Notebook: a nanobody against the transcriptional activator EutR

The surface under study is a mostly helical face of EutR, a DNA-binding activator of the helix-turn-helix type from Gammaproteobacteria. It carries several arginines set among nonpolar side chains, so a binder here meets positive charge and greasy patches side by side. The sequence used may be one domain of the protein.

Target, EutR: MLAMGTMLEEAQPMVSAESVSHQSYRRLLAQAREYVLENSAEPLTVLDLCQQLYVSRRTLQNAFHAILGIGPNAWLKRIRLNAVRRELISPWSERETVKEAAMQWGFWHLGQFATDYQQLFAEKPSMTLHHRLRQWV

The binder is a nanobody, a single antibody domain that reaches its target mainly through three loops, CDR1, CDR2 and CDR3. Residues are numbered sequentially along each chain as shown, not by an antibody scheme.

Starting nanobody: QVQLVESGGGLVQPGGSLRLSCAASGFTFTEYAMNWYRQVPGQGLEWVTSISYDGSASYADSVKGRFTVSRDNPKSTVSLQMNSLKPEDTGVYYCMAIGVLDVGKEHWGQGTQVTVSS

Predicted complex (target, then binder):
């Protein structure tokens, strides 16, 4: 599907102060994503991002809130929750329990993990695992 | 396949109103922050407004108080109510989606023309 409009992802520079700030924040978030993907086997912290991207915690928080409406800590938690879900769905995962998958991704308080997981995915993690066991696809 | 389709553009007189809509498909809408950008003829893209997945919105100073963004998660649509339109609001308005989990991949619509002219 190539129905992107005549303006490509490499949009022309904007001259307004607001446009410059938004473009810089978008670049910072893209760099954060690239770093997370390059380090996808380990749960990362906000400090890791600040150190890698050479920015203060305040700058990182401003960028994430301006672009996504959530902070970098909440963003990293969502990445970890999605990583757990990928483990629970995958027929190739060596993790056979919700506890094992959650702990791999840094969730030590399993009650809170289950609450956060259900809030994000509208499904209990145990149910996600049951869907793997019934996988037809 | 990801699709964003804008609609609602047109020709209006200064002081008039328009309501733009962006229909999204091919992704889990609630995982995306939605944005409106505009391209003024002969200039680059200008950010207009953003709305996060929880409905929190922000606006460029040039449109604050005149424009209101909203999202309808069950219908996978984002809307932009534009009031008190001025000739400088003329441009092509683009809907853009950024996934919370994939912030480096921006999805853009084809745009809808808004012309404010007496």

In the starting complex, CDR3 does most of the work. Binder Asp102 forms a salt bridge with target Arg33, and Glu106 forms one with Arg26. Val103 sits among Leu29, Arg33, Leu68 and Trp75, while Leu101 lies against Arg78, Ile79 and Asn82. From CDR1, Ala33 meets Leu68; from CDR2, Tyr53 meets Ile70 and Arg78. All structures here are models, and each verdict on binding comes from computed interface scores, not from measured affinities. Each mutant is compared with the parent, the best design so far.

Logged G99E, V100I, L101P and D102A, four neighboring replacements in CDR3. Predicted affinity for the target: worsened. In the parent, Gly99 makes slight contact with target Leu68, Val100 bonds to Trp75 through its backbone and also touches Arg78, Leu101 covers Arg78, Ile79 and Asn82, and Asp102 pairs with Arg33. The mutant's complex is not modelled reliably enough to read new contacts. One likely factor is that alanine at 102 has no charge to offer Arg33, but the four changes come together and none can be blamed alone. The parent stays.

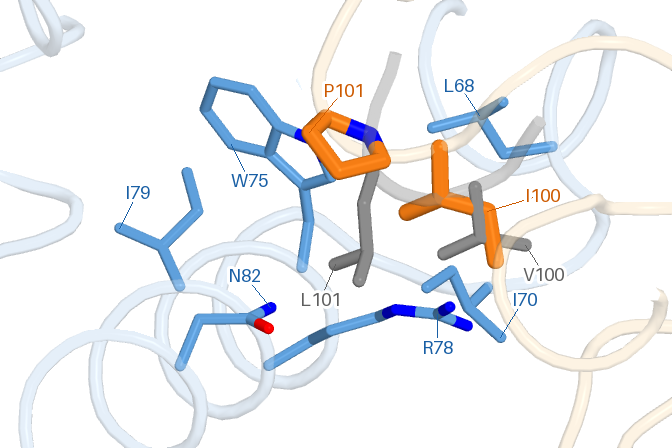
Close-up of V100I and L101P, with the old side chains gray, the new ones orange and target residues Leu68, Ile70, Trp75, Arg78, Ile79 and Asn82 blue. Each close-up shows one of several predicted models, with close polar atoms joined by dashes; the text counts only contacts that most of the models share.

If A33L is made in CDR1, binding to the target is likely to be poorer, by the prediction. Ala33 is a small side chain resting against target Leu68. Leucine is just as nonpolar but larger, and no dependable arrangement of the complex emerges with it. Since the polarity hardly changes, the added bulk is the likelier problem, perhaps because there is little spare room beside Leu68. The replacement is dropped.

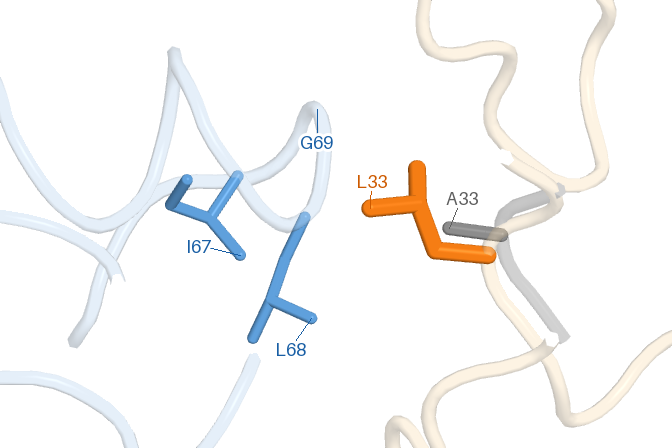
Close-up of A33L beside target residues Ile67, Leu68 and Gly69.

It seems that the V103W variant binds the target less strongly than the parent, as far as the model can tell. Val103, in the middle of CDR3, touches Leu29, Arg33, Leu68 and Trp75 on the target. Tryptophan is also largely nonpolar, but much bigger, and the modelled complex loses its definition. The inference is again one of size: a compact side chain seems to suit this spot better than a wide aromatic one. Val103 is kept.

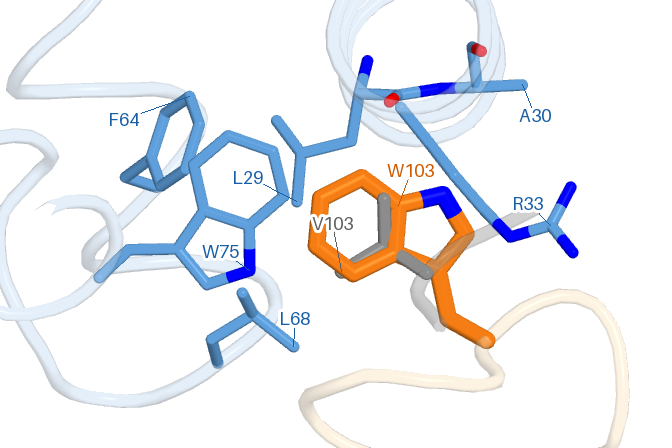
Close-up of V103W with target residues Leu29, Ala30, Arg33, Phe64, Leu68 and Trp75.

Following L101T, predicted binding to the target is unaltered. Leu101 lies against Arg78, Ile79 and Asn82 in the parent. The shorter, more polar Thr101 stays in the same area but makes only slight contact with Arg33, Trp75, Arg78 and Ile79. Thinner contact might be expected to cost something, and the contacts do not show why it doesn't. With no predicted gain, the parent keeps its leucine.

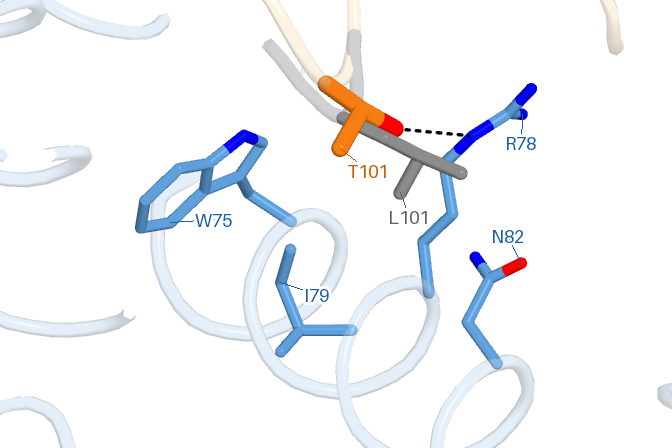
Close-up of L101T with target residues Trp75, Arg78, Ile79 and Asn82.

Effect on predicted affinity, D102Y: detrimental. Asp102 in CDR3 holds target Arg33 through a salt bridge as well as close contact. Tyrosine is larger and carries no negative charge, so it cannot replace that bridge, which probably explains at least part of the loss. No trustworthy pose is available to show where the tyrosine goes. The parent is unchanged.

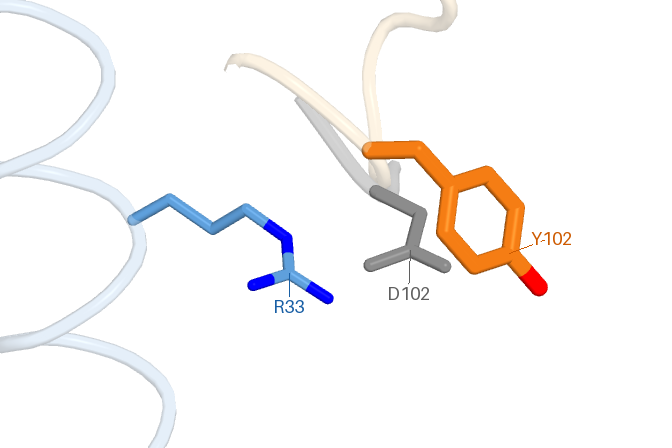
Close-up of D102Y with target residue Arg33.

Logged G99R. Predicted affinity for the target: worsened. Gly99 has no side chain beyond a hydrogen and makes only light contact with target Leu68. Arginine brings a long, positively charged chain to a loop that faces several target arginines, and the model no longer places the complex with any certainty. Bulk, charge or both may be at fault; this mutant cannot separate them. Glycine remains in the parent.

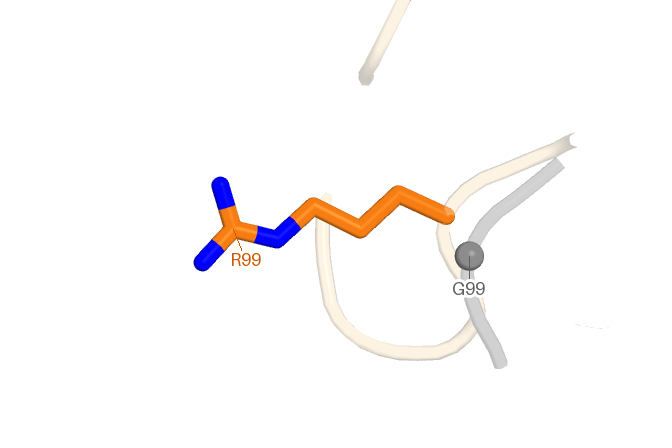
Close-up of G99R, with no target residue near enough to be drawn.

If Y53E is made in CDR2, binding to the target is likely to be better, according to the prediction. Tyr53 rests against target Ile70 and Arg78. Glu53 gives up the contact with Ile70 but forms a salt bridge with Arg78. The probable reason is charge: a negative side chain answers an arginine that the tyrosine could only lie against. Y53E is carried forward, and the design containing it becomes the parent.

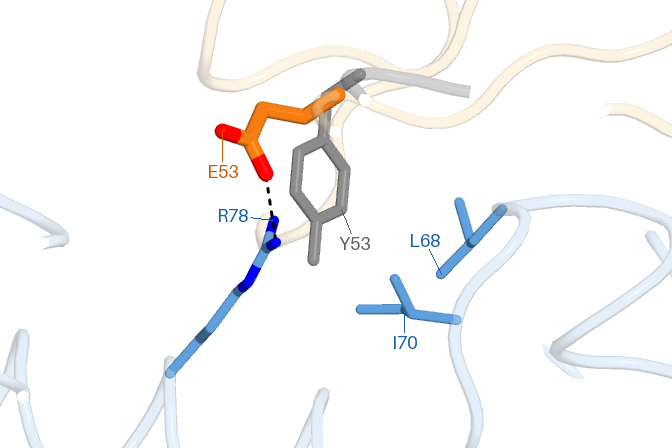
Close-up of Y53E with target residues Leu68, Ile70 and Arg78.

It seems that the S58Y variant binds the target more strongly than the parent, again by computation. Ser58, near the end of CDR2, has only faint contact with His65. Tyr58 hydrogen-bonds to His65 and lies against both His65 and Gly69. Elsewhere, binder Glu53 and Glu106 come into closer contact with their arginine partners, Arg78 and Arg26. A plausible reading is that the larger aromatic side chain fills space the serine leaves open, while its hydroxyl still allows a polar bond. S58Y joins Y53E in the new parent.

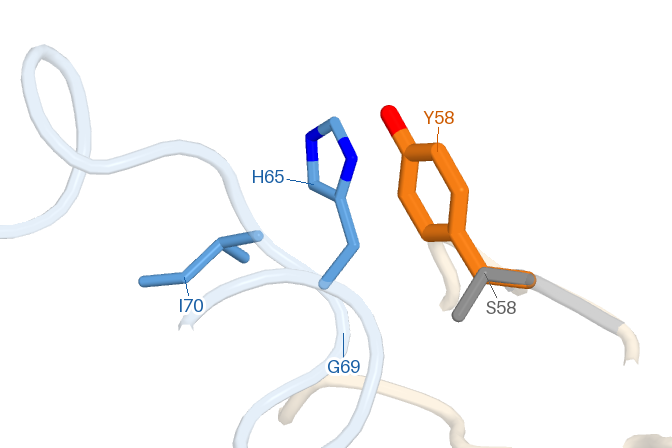
Close-up of S58Y, the old binder laid onto the new pose, with target residues His65, Gly69 and Ile70.

Following G99Y, predicted binding to the target is greatly reduced. The parent still has Gly99 just grazing Leu68. Tyrosine puts a large aromatic ring at this point in CDR3, and the complex is no longer modelled with confidence. Unlike arginine at the same position, tyrosine is uncharged, so charge alone cannot account for the trouble here; size is the more likely common thread. The parent keeps its glycine.

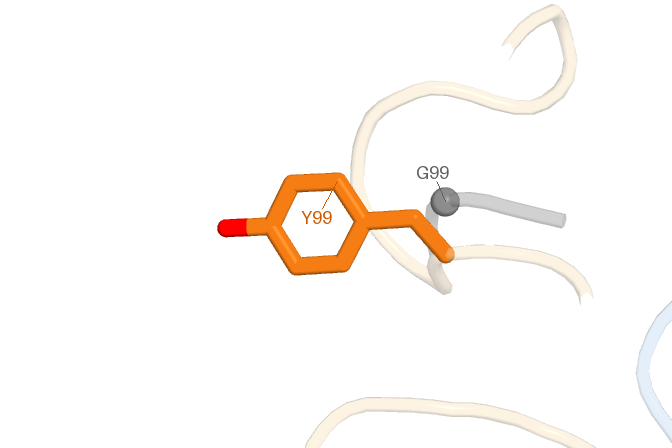
Close-up of G99Y, with no target residue near enough to be drawn.

Effect on predicted affinity, D102R: detrimental. This replacement reverses the charge facing target Arg33. The salt bridge disappears, and Arg102 keeps only slight contact with Arg33, as expected when two positive side chains meet. The pose shifts too: Leu101 loses its backbone hydrogen bond to Arg33, and Val103 loses contact with Leu29 and Ala30. A new contact between binder Leu45 and target Met14 does not make up for this in the prediction. Asp102 stays.

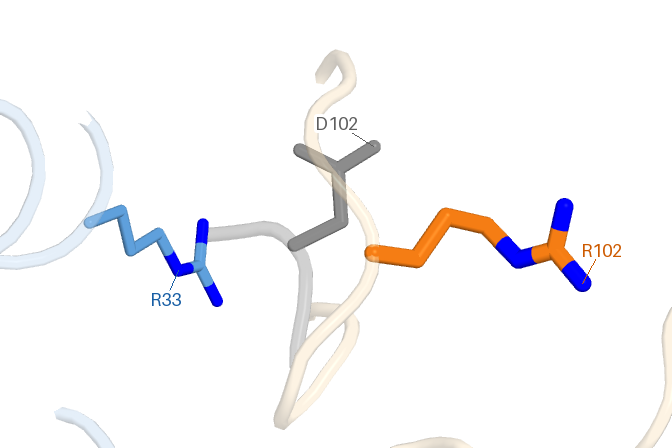
Close-up of D102R with target residue Arg33.

Logged V100I and L101Y, made together. Predicted affinity for the target: improved, by a large margin. Ile100 keeps the backbone hydrogen bond to Trp75. Tyr101 keeps the backbone bond to Arg33 and still lies against Arg78, Ile79 and Asn82, as Leu101 does. The pose shifts, yet the listed partners are the same, so the contacts do not fully explain so large a gain. Tyrosine's broader aromatic surface may help, but the pair is not separated. Both replacements enter the parent.

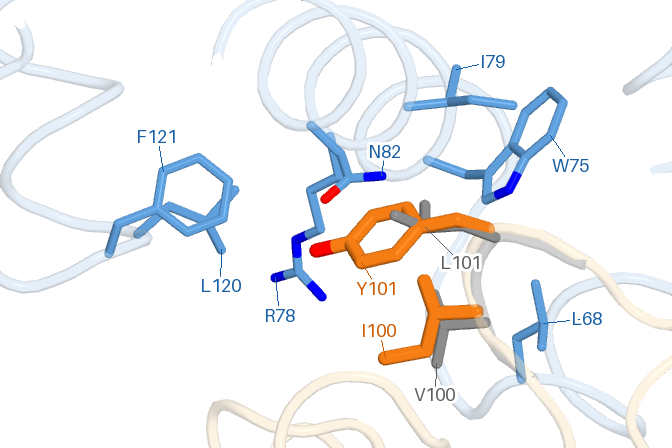
Close-up of L101Y and V100I with target residues Leu68, Trp75, Arg78, Ile79, Asn82, Leu120 and Phe121.

If E31T, N35S, I51V and I100T are made together, binding to the target is likely to be much poorer, on the model's reckoning. In CDR1, Glu31 loses its light contact with Arg86 on becoming threonine, and Asn35 gives up a hydrogen bond to the backbone of Ile67, leaving Ser35 with slight contact there. In CDR2, Val51 keeps a trace of contact with Leu68 but not with Gly69. Thr100 retains the backbone bond to Trp75. The pose shifts, and Asp102 no longer sits closely against Arg33. Shorter side chains with less to offer may be the common cause, though no single replacement can be singled out. None is kept.

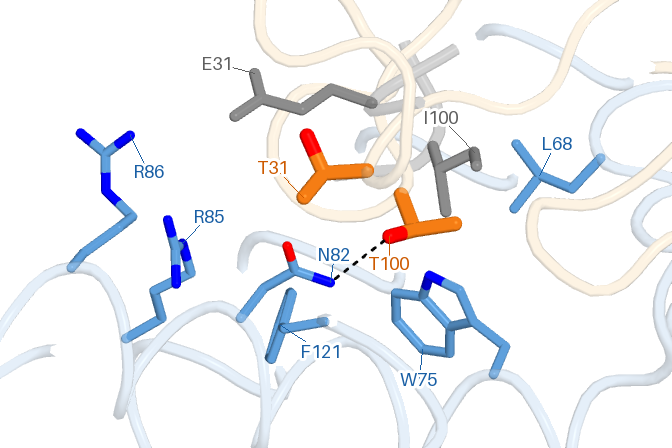
Close-up of I100T and E31T with target residues Leu68, Trp75, Asn82, Arg85, Arg86 and Phe121.

It seems that the D102N variant binds the target less strongly than the parent, by prediction. Asparagine is almost the same size as aspartate but has no charge. Asn102 still touches Arg33, while the salt bridge is gone. This is the cleanest comparison at the position, and it suggests that the negative charge itself matters, beyond simply filling the space. Asp102 is retained.

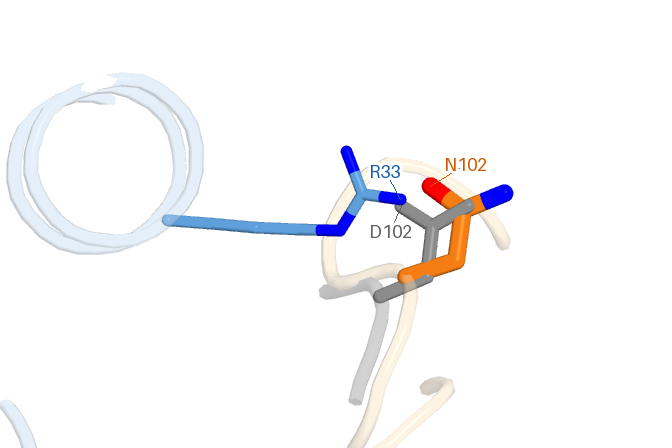
Close-up of D102N with target residue Arg33.

Following E31D, G99N, G104D and E106Y, made as a set, predicted binding to the target is enhanced. Asp31 forms a salt bridge with Arg85, where Glu31 has only slight contact with Arg86. Asn99 grazes Leu68 much as Gly99 does, and Asp104 gains a faint contact with Ala30. Tyr106 gives up the salt bridge to Arg26 but still lies against it. The pose shifts as well. The new bridge at Arg85 may contribute, but the four replacements are not tested apart. All four pass into the parent.

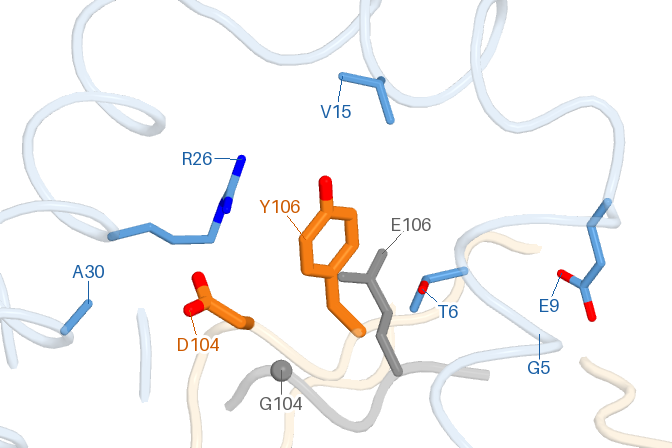
Close-up of E106Y and G104D with target residues Gly5, Thr6, Glu9, Val15, Arg26 and Ala30.

Effect on predicted affinity, H107Q: none expected. His107, at the end of CDR3, has only a light touch on target Glu9, and Gln107 has no lasting contact with the target. Little is lost because little was there, which fits the unchanged prediction. The histidine stays in the parent.

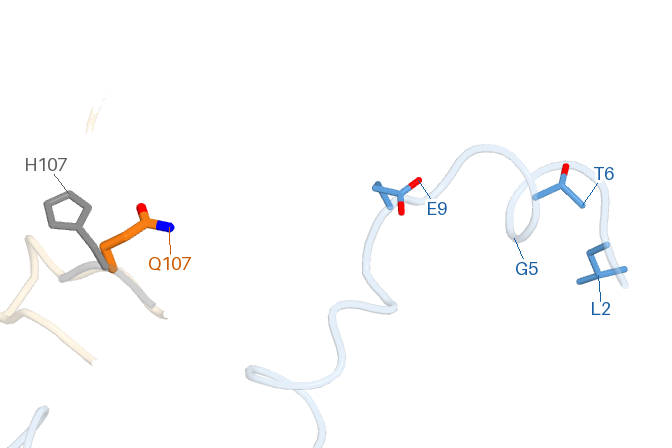
Close-up of H107Q with target residues Leu2, Gly5, Thr6 and Glu9.

The best design overall is therefore the parent carrying E31D, Y53E, S58Y, G99N, V100I, L101Y, G104D and E106Y. It is predicted to bind far better than the starting nanobody, and its modelled interface is well defined.

Final nanobody: QVQLVESGGGLVQPGGSLRLSCAASGFTFTDYAMNWYRQVPGQGLEWVTSISEDGSAYYADSVKGRFTVSRDNPKSTVSLQMNSLKPEDTGVYYCMAINIYDVDKYHWGQGTQVTVSS

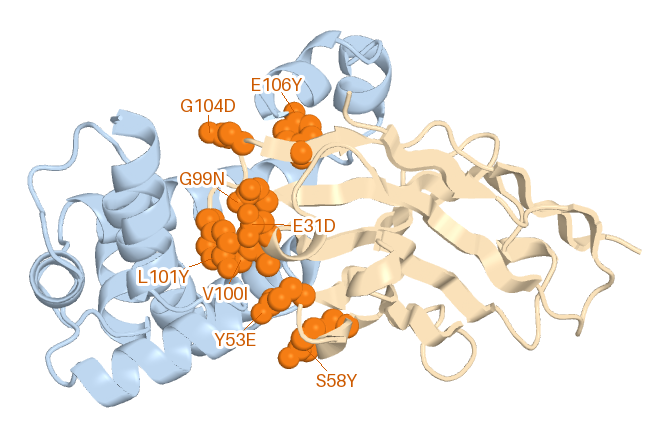
The whole final complex, target pale blue and binder pale orange, with the side chains that differ from the start shown as orange spheres.

What this target seems to want, first of all, is negative charge placed against its arginines. The predictions favor aspartate at binder position 102, facing Arg33: asparagine, tyrosine and arginine each fare worse there, and alanine does so in company. Glutamate at 53 suits Arg78, which Asp54 also engages in the final model. Aspartate at 31 pairs with Arg85, though its benefit is not isolated. Position 106 shows that not every bridge is essential, since tyrosine against Arg26 is accepted within a favorable set.

The second need is nonpolar or aromatic surface of the right size. The predictions favor small alanine at 33 and compact valine at 103, both near Leu68, and larger replacements there are best avoided. Tyrosine serves well at 58, beside His65 and Gly69. At 101 it accompanies a large gain, made jointly with isoleucine at 100, and in the final model it also reaches Phe121; threonine at 101 merely holds level. Position 100 bonds to Trp75 through its backbone, so the value of its side chain remains unsettled.

At 99, arginine and tyrosine are disfavored, and glutamate appears only in a losing set; glycine works, and asparagine is tolerated within a winning one. Position 107 seems to matter little. In short, the predictions favor acids facing the arginines, tyrosine where there is room for it, and small side chains where there is not.